Researcher: The target is a type VI secretion system amidase immunity protein from Acinetobacter rudis: MTFANATDFKTTYCQTISNIATLSMTLRQDNKTLEYSQRYLKDQYLSQAQLDKGSEDYQAYAAVFDSLTQLAYDYPVATTQESKDLQIKAYAAQMRSTCAESIN

The starting binder is an antibody Fv: VH: QVQLVQSGAEVQKPGASVKVSCKASGYTILIGDINWVRQATGQGLEWMGWMDLEDGDTGYAQKFQGRVTLTRNTSISTAYMELTSLRSEDTAVYYCATPNALLAPLGYFFQYWGQGTLVTVSS VL: DIQLTQSPSSLSASVGDSVTITCRASQGIDNSLAWYQQRPGKVPEVLIYAASRRLSGVPSRFSGSGSGTDFTLTISSLQPEDVATYYCQKSDDEPFTFGQGTRLEIK

Predicted complex (target, then binder):
């Protein structure tokens, strides 16, 4: 994927990735199945991009959504709401940092 | 669905200022920078600037530098465009528009548009 | 400042015709060019991003091509609803300049 030169575009993109990561881990901490969560996030959020589902662009973003969700499911479901909230925040921050490094 | 809803039409005199609002709703985590684009009657689209809704950072088209100020109120997901020292040639429809932030790698194009706000500057 | 110059400024064609609109950038912008349709009385709507890629729901009669400085939008088999002004837009970096527009009318 090719990014525009302005740093703000990369920051905006990685913030959006962090927000999707937040949703992924929220679904994980709410005990949803991986299959449900992957389908839900694509149906609710990727669909808003209005990309042709047969296109390479759609497939690339679908893979991003599925990977963000799958990685969230490598973590255990916490037992208290406080611990769940911390896990969600930590995961989102980690995915933002990973995003920022991958686009440099 | 992402929606951008703008404040209503304005009538102003030369030398005055105008402030147009743009409220974002629906799937707001996908909203990119808020951009402002104006269009005088029967004329083309003219990009004015961008503002990052989260941190308030801005960039302005050279033509408008010094007359336009873009701000936001994050608690209500609202962006504002203020244009000062109005002249009759500033009469136009002012749009807010935003890219889908997820699609930034594919280019900076405006997928979501407000309905437009007519600003009339007349003596 | 990179300028986008569209050609022609206006054209008139019949239903079923094929038309081509060009957009020239004063400096190279790779494939970072979007095409918009603005129907009378409506807000602009993006049709094509990255010079040649259609958004979902955009009819296949709309096609874009080009890279660098020279870009085209082709509308094949014109329909009555294609009456609009068409704009190219630089989507690589600020300024996010629009071309001056091409007004399409149906005879």
């Amino acid at each position: 994927m090719t990014f525009a030169n302005a740093t703000d575009f990369k920051t905006t993109y990685c913030q959006t990735i962090s927000n999707i990561a937040t949703l992924s881990m929220t679904l994980r901490q709410d005990n949803k199945t991986l299959e449900y969560s992957q389908r839900y996030l694509k149906d609710q959020y990727l669909s808003q991009a209005q990309l042709d589902k047969g296109s390479e662009d759609y497939q690339a973003y679908a893979a991003v959504f599925d990977s963000l969700t799958q990685l969230a499911y490598d973590y255990p479901v916490a037992t208290t709401q406080e611990s769940k909230d911390l896990q969600i925040k930590a995961y989102a921050a980690q995915m933002r940092s990973t995003c920022a490094e991958s686009i440099n | 669905q992402v929606q951008l809803v703008q404040s209503g039409a304005e009538v102003q005199k030369p030398g005055a200022s105008v402030k147009v609002s743009c409220k974002a709703s629906g799937y707001t985590i996908l909203i990119g920078d808020i951009n402002w684009v104006r269009q005088a009657t029967g004329q083309g689209l003219e990009w004015m600037g961008w503002m990052d809704l989260e941190d308030g950072d801005t960039g302005y088209a050279q033509k408008f530098q010094g007359r336009v100020t873009l701000t936001r109120n994050t608690s209500i997901s609202t962006a504002y465009m203020e244009l000062t020292s109005l002249r009759s040639e500033d009469t136009a429809v002012y749009y807010c528009a935003t890219p889908n932030a997820l699609l930034a790698p594919l280019g900076y194009f405006f997928q979501y548009w407000g309905q437009g706000t007519l600003v009339t500057v007349s003596s | 400042d990179i300028q986008l110059t569209q050609s022609p400024s206006s054209l008139s064609a019949s239903v079923g015709d094929s038309v081509t609109i060009t957009c020239r950038a004063s400096q190279g912008i790779d494939n970072s060019l979007a095409w918009y349709q603005q129907r009378p009385g409506k807000v602009p709507e993006v049709l094509i991003y990255a010079a040649s890629r259609r958004l979902s729901g955009v009819p296949s009669r709309f096609s874009g091509s080009g890279s660098g400085t020279d870009f085209t939008l082709t509308i094949s088999s014109l329909q009555p609803e294609d009456v609009a002004t068409y704009y190219c837009q630089k989507s690589d970096d600020e300024p996010f300049t629009f071309g001056q527009g091409t007004r399409l009318e149906i005879k």

Where do they meet?

Modeller: The site spans the target's N-terminal loop, the helical stretch from Phe9 to Leu23, and a region from Tyr45 to Phe65 with a loop at Gln50 to Asp52. H: and L: mark the binder's heavy and light chains, each numbered sequentially, and unprefixed residues are the target's. All structures and effects here are computed predictions, judged at the interface, and none is measured. Each step is compared with the template, the best design so far.

Researcher: What does H:L102V do in CDR-H3?

Modeller: Predicted affinity falls sharply. H:Leu102 packs against Thr16, Tyr61 and Phe65, and its backbone hydrogen-bonds to Tyr61. With valine, no reliable pose emerges. Valine is shorter and branches beside the backbone, so it probably cannot reach as far between those aromatic rings.

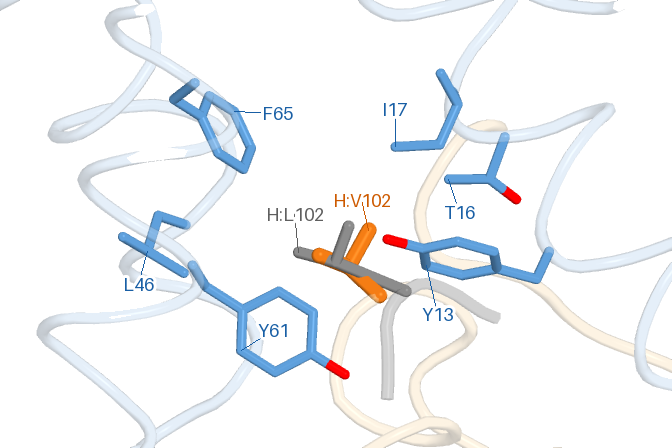
H:L102V laid onto the template's pose near Thr16, Tyr61 and Phe65, with the old side chain gray, the new one orange and target residues blue. The close-ups each come from a single predicted structure, whose polar contacts are dashed; the description keeps to bonds found in a majority of the models.

Researcher: And H:A104T, in the same loop?

Modeller: It is predicted to be tolerated, with no clear gain, so the template stays. Alanine only grazes the target, whereas threonine packs on Thr12 and hydrogen-bonds to it. Elsewhere, the hydrogen bonds from H:Pro105 to Thr2 and from L:Asp93 to Ala6 disappear, which may cancel the benefit.

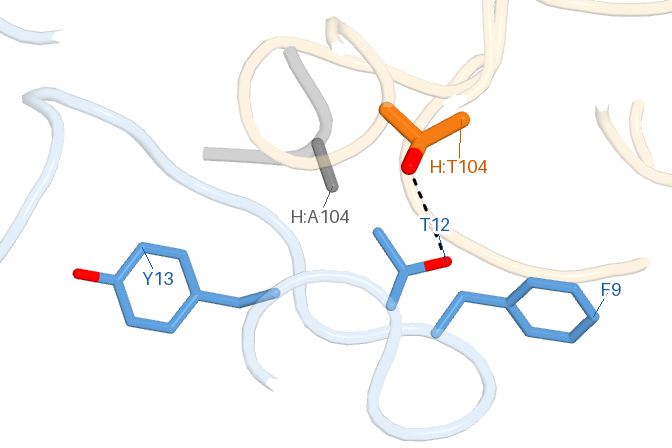
H:A104T with Phe9, Thr12 and Tyr13.

Researcher: How does H:Y112R/L:Y49L/L:S56V fare?

Modeller: It is strongly disfavored by the calculation. In the template, H:Tyr112 hydrogen-bonds to the Gln48 backbone, framework residue L:Tyr49 packs on Leu51 and Asp57 and hydrogen-bonds to the latter, and L:Ser56 lies against Gln50, backbone bonded to backbone. The variant has no dependable placement. Leucine cannot replace a tyrosine's hydrogen bond, but no single substitution can be blamed.

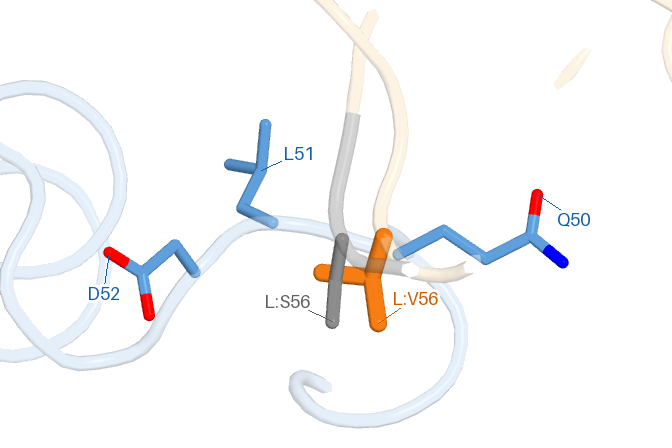
L:S56V with Gln50, Leu51 and Asp52.

Researcher: What about H:P105G?

Modeller: The predicted effect is strongly negative. H:Pro105 packs on Met1, Phe3 and Tyr13 and forms a backbone hydrogen bond with Thr2. Glycine merely brushes Phe9, Tyr13 and Tyr61, and although H:Ala101 gains a backbone bond to Thr16, it loses its packing there. Proline likely supplies both a nonpolar surface and stiffness for CDR-H3.

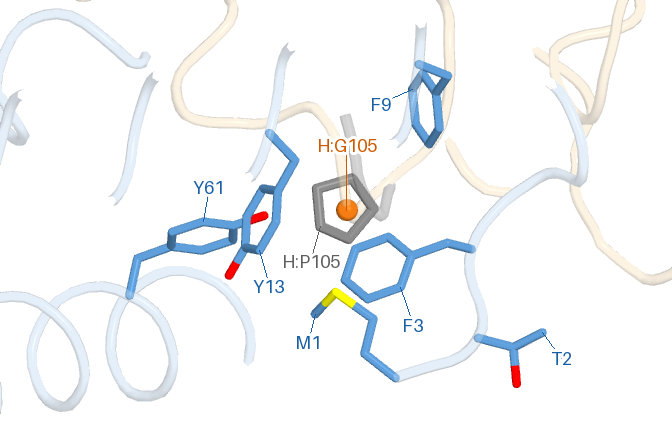
H:P105G with Met1, Thr2, Phe3 and Tyr13.

Researcher: Take H:N100E/H:Y108T/L:D92Y.

Modeller: That underperforms badly in silico, and its pose is unresolved. H:Asn100 sits at the fringe of Gln48 and Ala49, H:Tyr108 packs on Phe9, and L:Asp92 lightly touches Ala4, Asn5 and Phe9. Losing the ring against Phe9 could matter, as could crowding from the larger glutamate or tyrosine. These possibilities cannot be separated here.

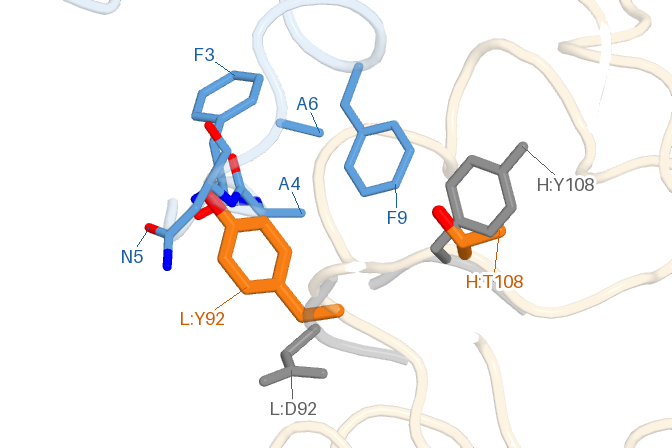
L:D92Y and H:Y108T laid onto the template's pose near Ala4, Asn5 and Phe9.

Researcher: What happens with H:D33S/H:P105L/L:L55D?

Modeller: Predicted affinity falls steeply, and no credible complex forms. H:Asp33 hydrogen-bonds to Thr12 but lies near the like-charged Asp8, so serine might relieve some repulsion. However, the proline against Phe3 and Tyr13 goes too, and a charge replaces L:Leu55 at the edge of Ala49, Gln50 and Leu51. Any of these could contribute.

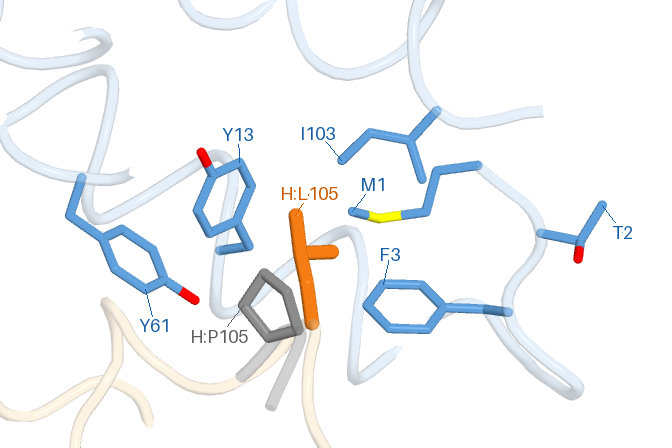
H:P105L with Met1, Phe3 and Tyr13.

Researcher: And H:L106K on its own?

Modeller: It is predicted to be very damaging. H:Leu106 packs on Asp57 and Tyr61. Lysine keeps the Asp57 contact and adds a salt bridge, but lets go of Tyr61, while the hydrogen bonds to Thr2 and Ala6 also vanish. Leucine's fit against the ring seems worth more than the ion pair, even with a new bond from L:Ser56 to Asp52.

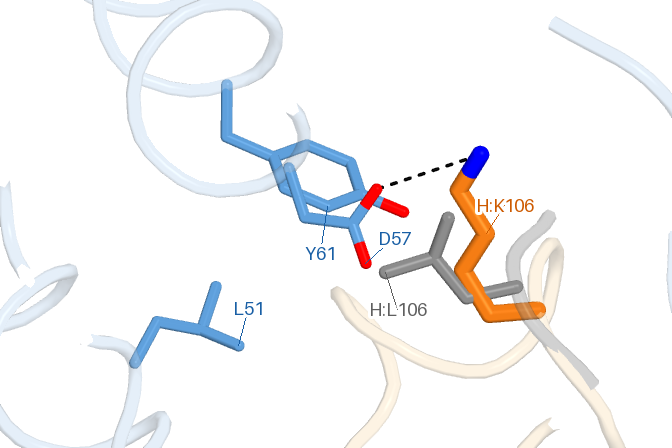
H:L106K with Leu51, Asp57 and Tyr61.

Researcher: What comes of H:L103F?

Modeller: The calculation disfavors it heavily. H:Leu103 nestles among Ala49, Leu51 and Tyr61, and with phenylalanine the binder finds no trustworthy position. Both residues are hydrophobic, so the likely problem is shape: a broad, rigid ring may not fit where leucine does.

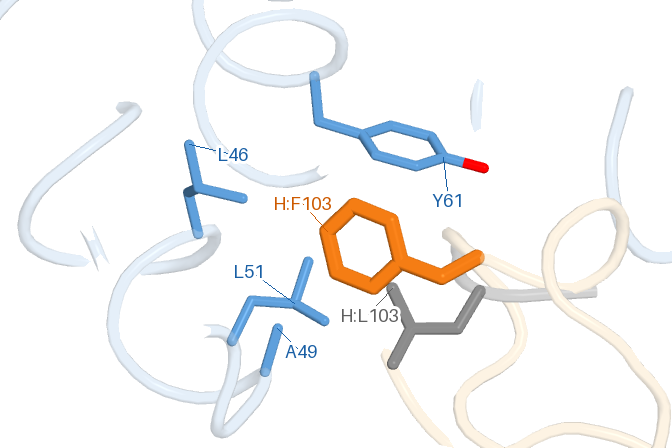
H:L103F with Leu46, Ala49, Leu51 and Tyr61.

Researcher: How about H:N100K?

Modeller: Here the predicted effect is severely negative, and the binding mode becomes uncertain. H:Asn100 hardly touches Gln48 and Ala49, so lost contacts do not explain it. A long, charged side chain may be hard to accommodate near the base of CDR-H3.

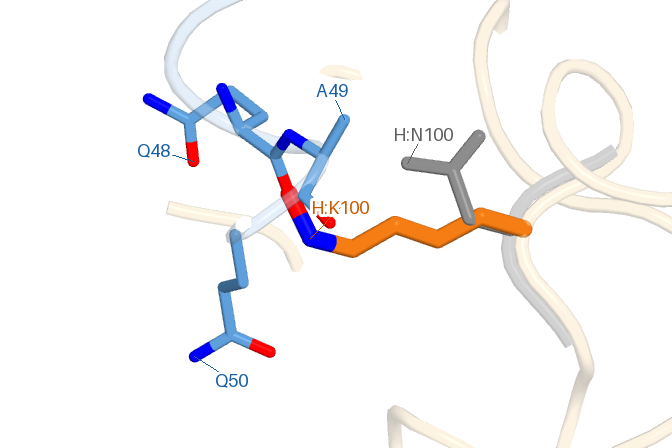
H:N100K with Gln48, Ala49 and Gln50.

Researcher: Over in CDR-H1, what does H:G32A do?

Modeller: Predicted affinity is essentially unchanged, and the substitution is not kept. The added methyl turns a glancing touch on Thr12 into packing, and H:Asp52 and H:Asp55 no longer sit close to Asp8. The backbone bond between H:Pro105 and Thr2 is lost, though, so the changes may balance.

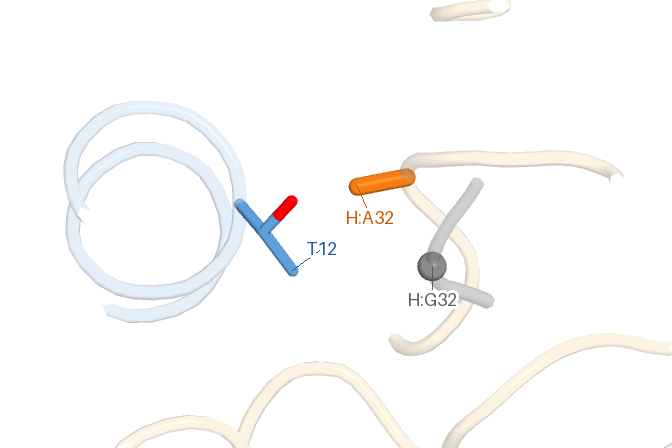
H:G32A with Thr12.

Researcher: And H:N100M/H:P105F/H:L106Y together?

Modeller: They underperform by a wide margin in silico. All three enlarge CDR-H3 side chains: one beside Gln48 and Ala49, one on Phe3 and Tyr13, and one on Asp57 and Tyr61. Crowding is plausible, but without a convincing pose I cannot locate it.

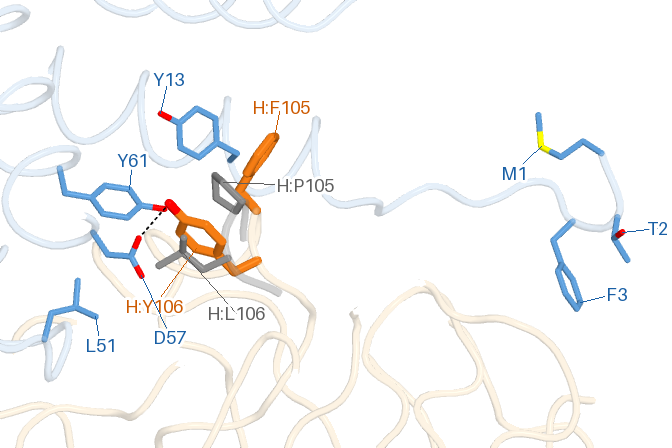
H:P105F and H:L106Y with Phe3, Tyr13, Asp57 and Tyr61.

Researcher: What if H:L106Y is made alone?

Modeller: It is predicted to be highly damaging by itself, so the previous step says little about its two companions. Leucine's packing on Asp57 and Tyr61 gives way to an undefined pose. Taken with the lysine result, this suggests a need for a medium-sized aliphatic side chain.

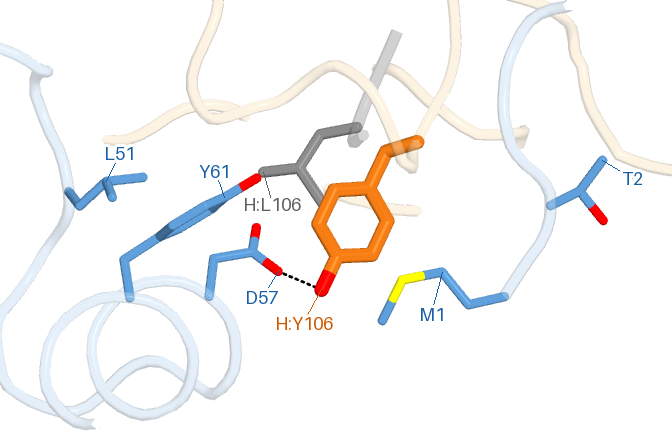
H:L106Y with Leu51, Asp57 and Tyr61.

Researcher: What is the outcome for H:I29F?

Modeller: A large fall in predicted affinity. H:Ile29, in CDR-H1, packs on Asn19, Leu23 and Tyr45, and the phenylalanine variant cannot be placed with confidence. The space between these helical residues probably suits a compact, branched side chain better than a ring.

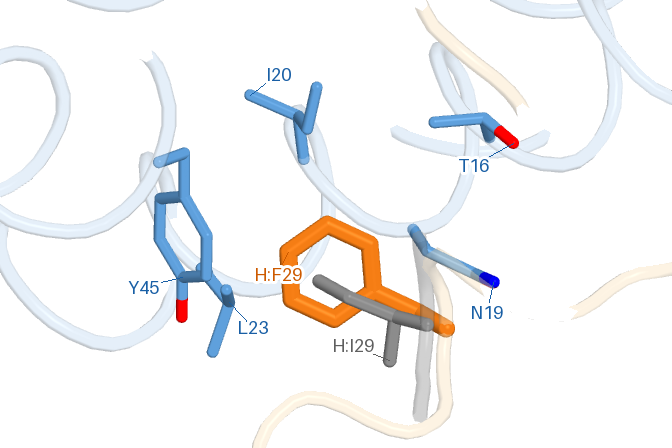
H:I29F with Asn19, Leu23 and Tyr45.

Researcher: Consider H:A101E/H:L103V/L:Y49N.

Modeller: The combination is markedly disfavored by the calculation and yields no settled pose. Glutamate brings bulk and charge where H:Ala101 rests on Thr16. Valine shortens the residue lying against Ala49, Leu51 and Tyr61, and asparagine removes the ring covering Leu51 and Asp57. Each could hurt, but their shares are unknown.

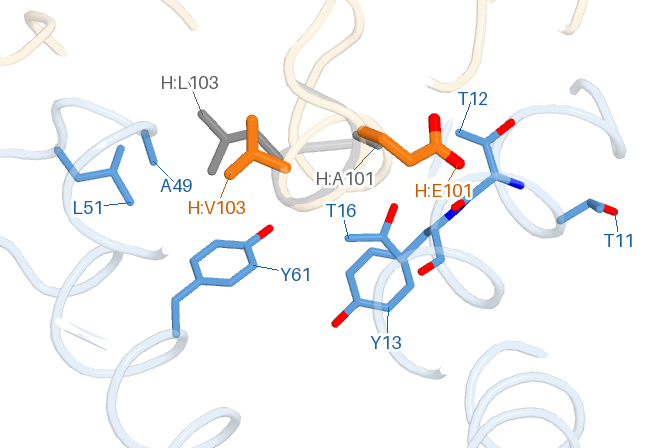
H:L103V and H:A101E laid onto the template's pose near Thr16, Ala49, Leu51 and Tyr61.

Researcher: What does H:Y108W do?

Modeller: Predicted affinity rises, and this becomes the template. Tyrosine packs only on Phe9, while the larger indole covers Asp8, Phe9 and Thr12, and H:Pro105 now reaches Phe9 too. H:Trp50 loses its packing on Asp8, but H:Asp52 and H:Asp55 are no longer near that like charge. Since those aspartates also move clear with H:G32A, to no net effect, the broader packing is the likelier explanation.

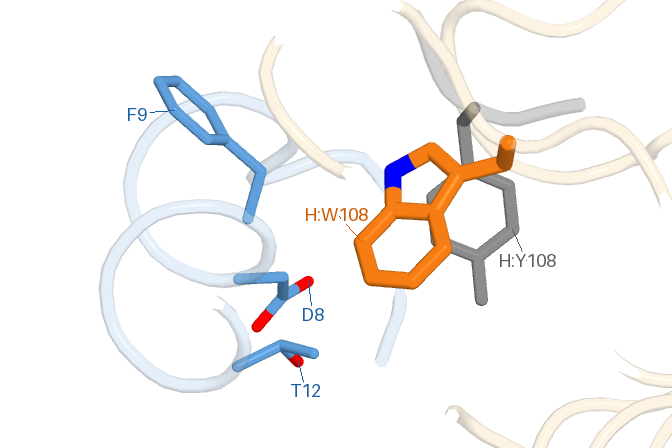
H:Y108W with Asp8, Phe9 and Thr12.

Researcher: On that template, how does H:L30Q/H:N100V/H:Y112F fare?

Modeller: It outperforms in silico, and all three substitutions carry forward. H:Gln30 keeps leucine's packing on Tyr45 and Gln48 and adds a hydrogen bond to the Tyr45 backbone. H:Val100 only skims Ala49, and H:Phe112, lacking the hydroxyl, gives up the bond to the Gln48 backbone. Elsewhere, H:Ala101 stops packing on Thr16, and L:Asp93 moves from Asn5 to Thr7. The glutamine's bond is an appealing explanation, but no variant isolates it.

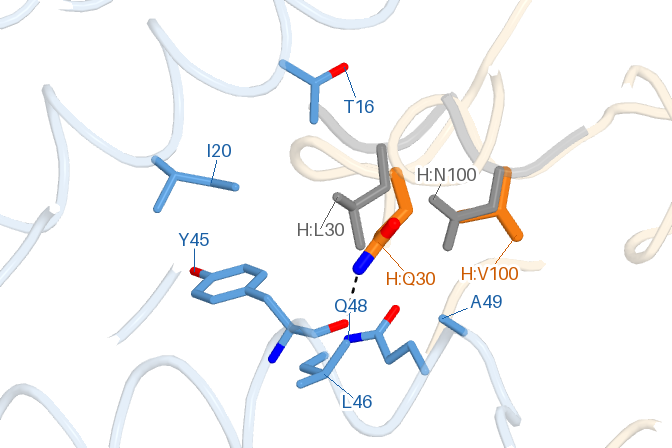
H:L30Q and H:N100V with Tyr45, Gln48 and Ala49.

Researcher: And H:P105F/H:Q111D/L:N31D?

Modeller: The predicted effect is negative and large, so the template stands. There, H:Pro105 packs on Phe3, Phe9 and Tyr13 and makes backbone bonds with Ala4 and Asn5. Phenylalanine retains only Phe9 and Tyr13. The shorter H:Asp111 loses glutamine's hydrogen bond to the Ala49 backbone, and L:Asp31 loses asparagine's packing on Ala4. The pose shifts, and new contacts with Gln15 and Leu51 apparently do not compensate. The loss belongs to the set as a whole.

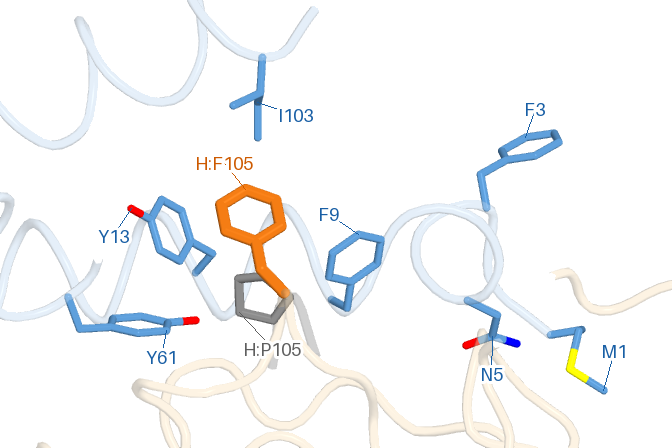
H:P105F with Phe3, Asn5, Phe9 and Tyr13.

Researcher: Which design comes out best overall?

Modeller: The one carrying H:L30Q/H:N100V/H:Y108W/H:Y112F, which far outperforms the start in silico and has a confidently predicted interface: VH: QVQLVQSGAEVQKPGASVKVSCKASGYTIQIGDINWVRQATGQGLEWMGWMDLEDGDTGYAQKFQGRVTLTRNTSISTAYMELTSLRSEDTAVYYCATPVALLAPLGWFFQFWGQGTLVTVSS VL: DIQLTQSPSSLSASVGDSVTITCRASQGIDNSLAWYQQRPGKVPEVLIYAASRRLSGVPSRFSGSGSGTDFTLTISSLQPEDVATYYCQKSDDEPFTFGQGTRLEIK

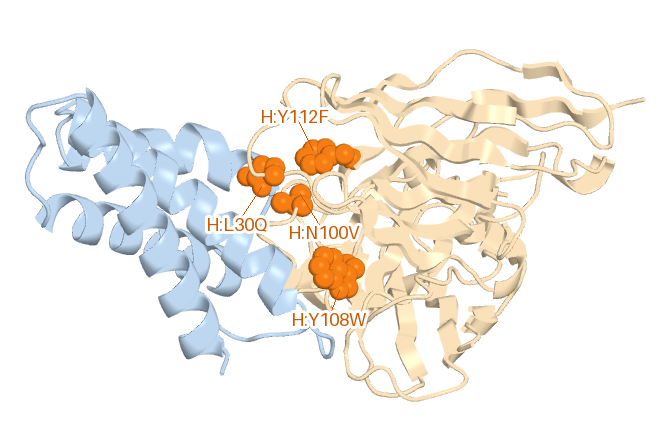
The whole final complex, with the target pale blue, the binder pale orange and side chains that differ from the start as orange spheres.

Researcher: So what does this target want from a binder?

Modeller: The predictions favor a closely fitted, hydrophobic CDR-H3. H:Leu102, H:Leu103 and H:Leu106 surround Tyr61, and H:Pro105 lies against Phe3, Phe9 and Tyr13 while its backbone bonds to the N-terminal loop. Extra bulk pays at heavy position 108, where tryptophan covers Phe9 and Thr12 and, in the final design, hydrogen-bonds to Thr7. In CDR-H1, branched H:Ile29 is favored against Asn19 and Tyr45.

Polar contacts surround this core: H:Gln30 to the Tyr45 backbone, H:Gln111 to the Ala49 backbone, L:Ser56 to Gln50, and L:Tyr49 and L:Arg53 to Asp57. None of these residues is changed on its own, so their individual worth is less certain.

The predictions argue against aromatic rings at heavy positions 29, 103 and 106, shortening H:Leu102, replacing H:Pro105, and trading the packing on Tyr61 for a salt bridge. Heavy position 100 appears to accept compact asparagine or valine, whereas every variant with a long side chain there fares poorly. Small additions near Thr12, at heavy positions 32 and 104, are tolerated but bring no predicted gain.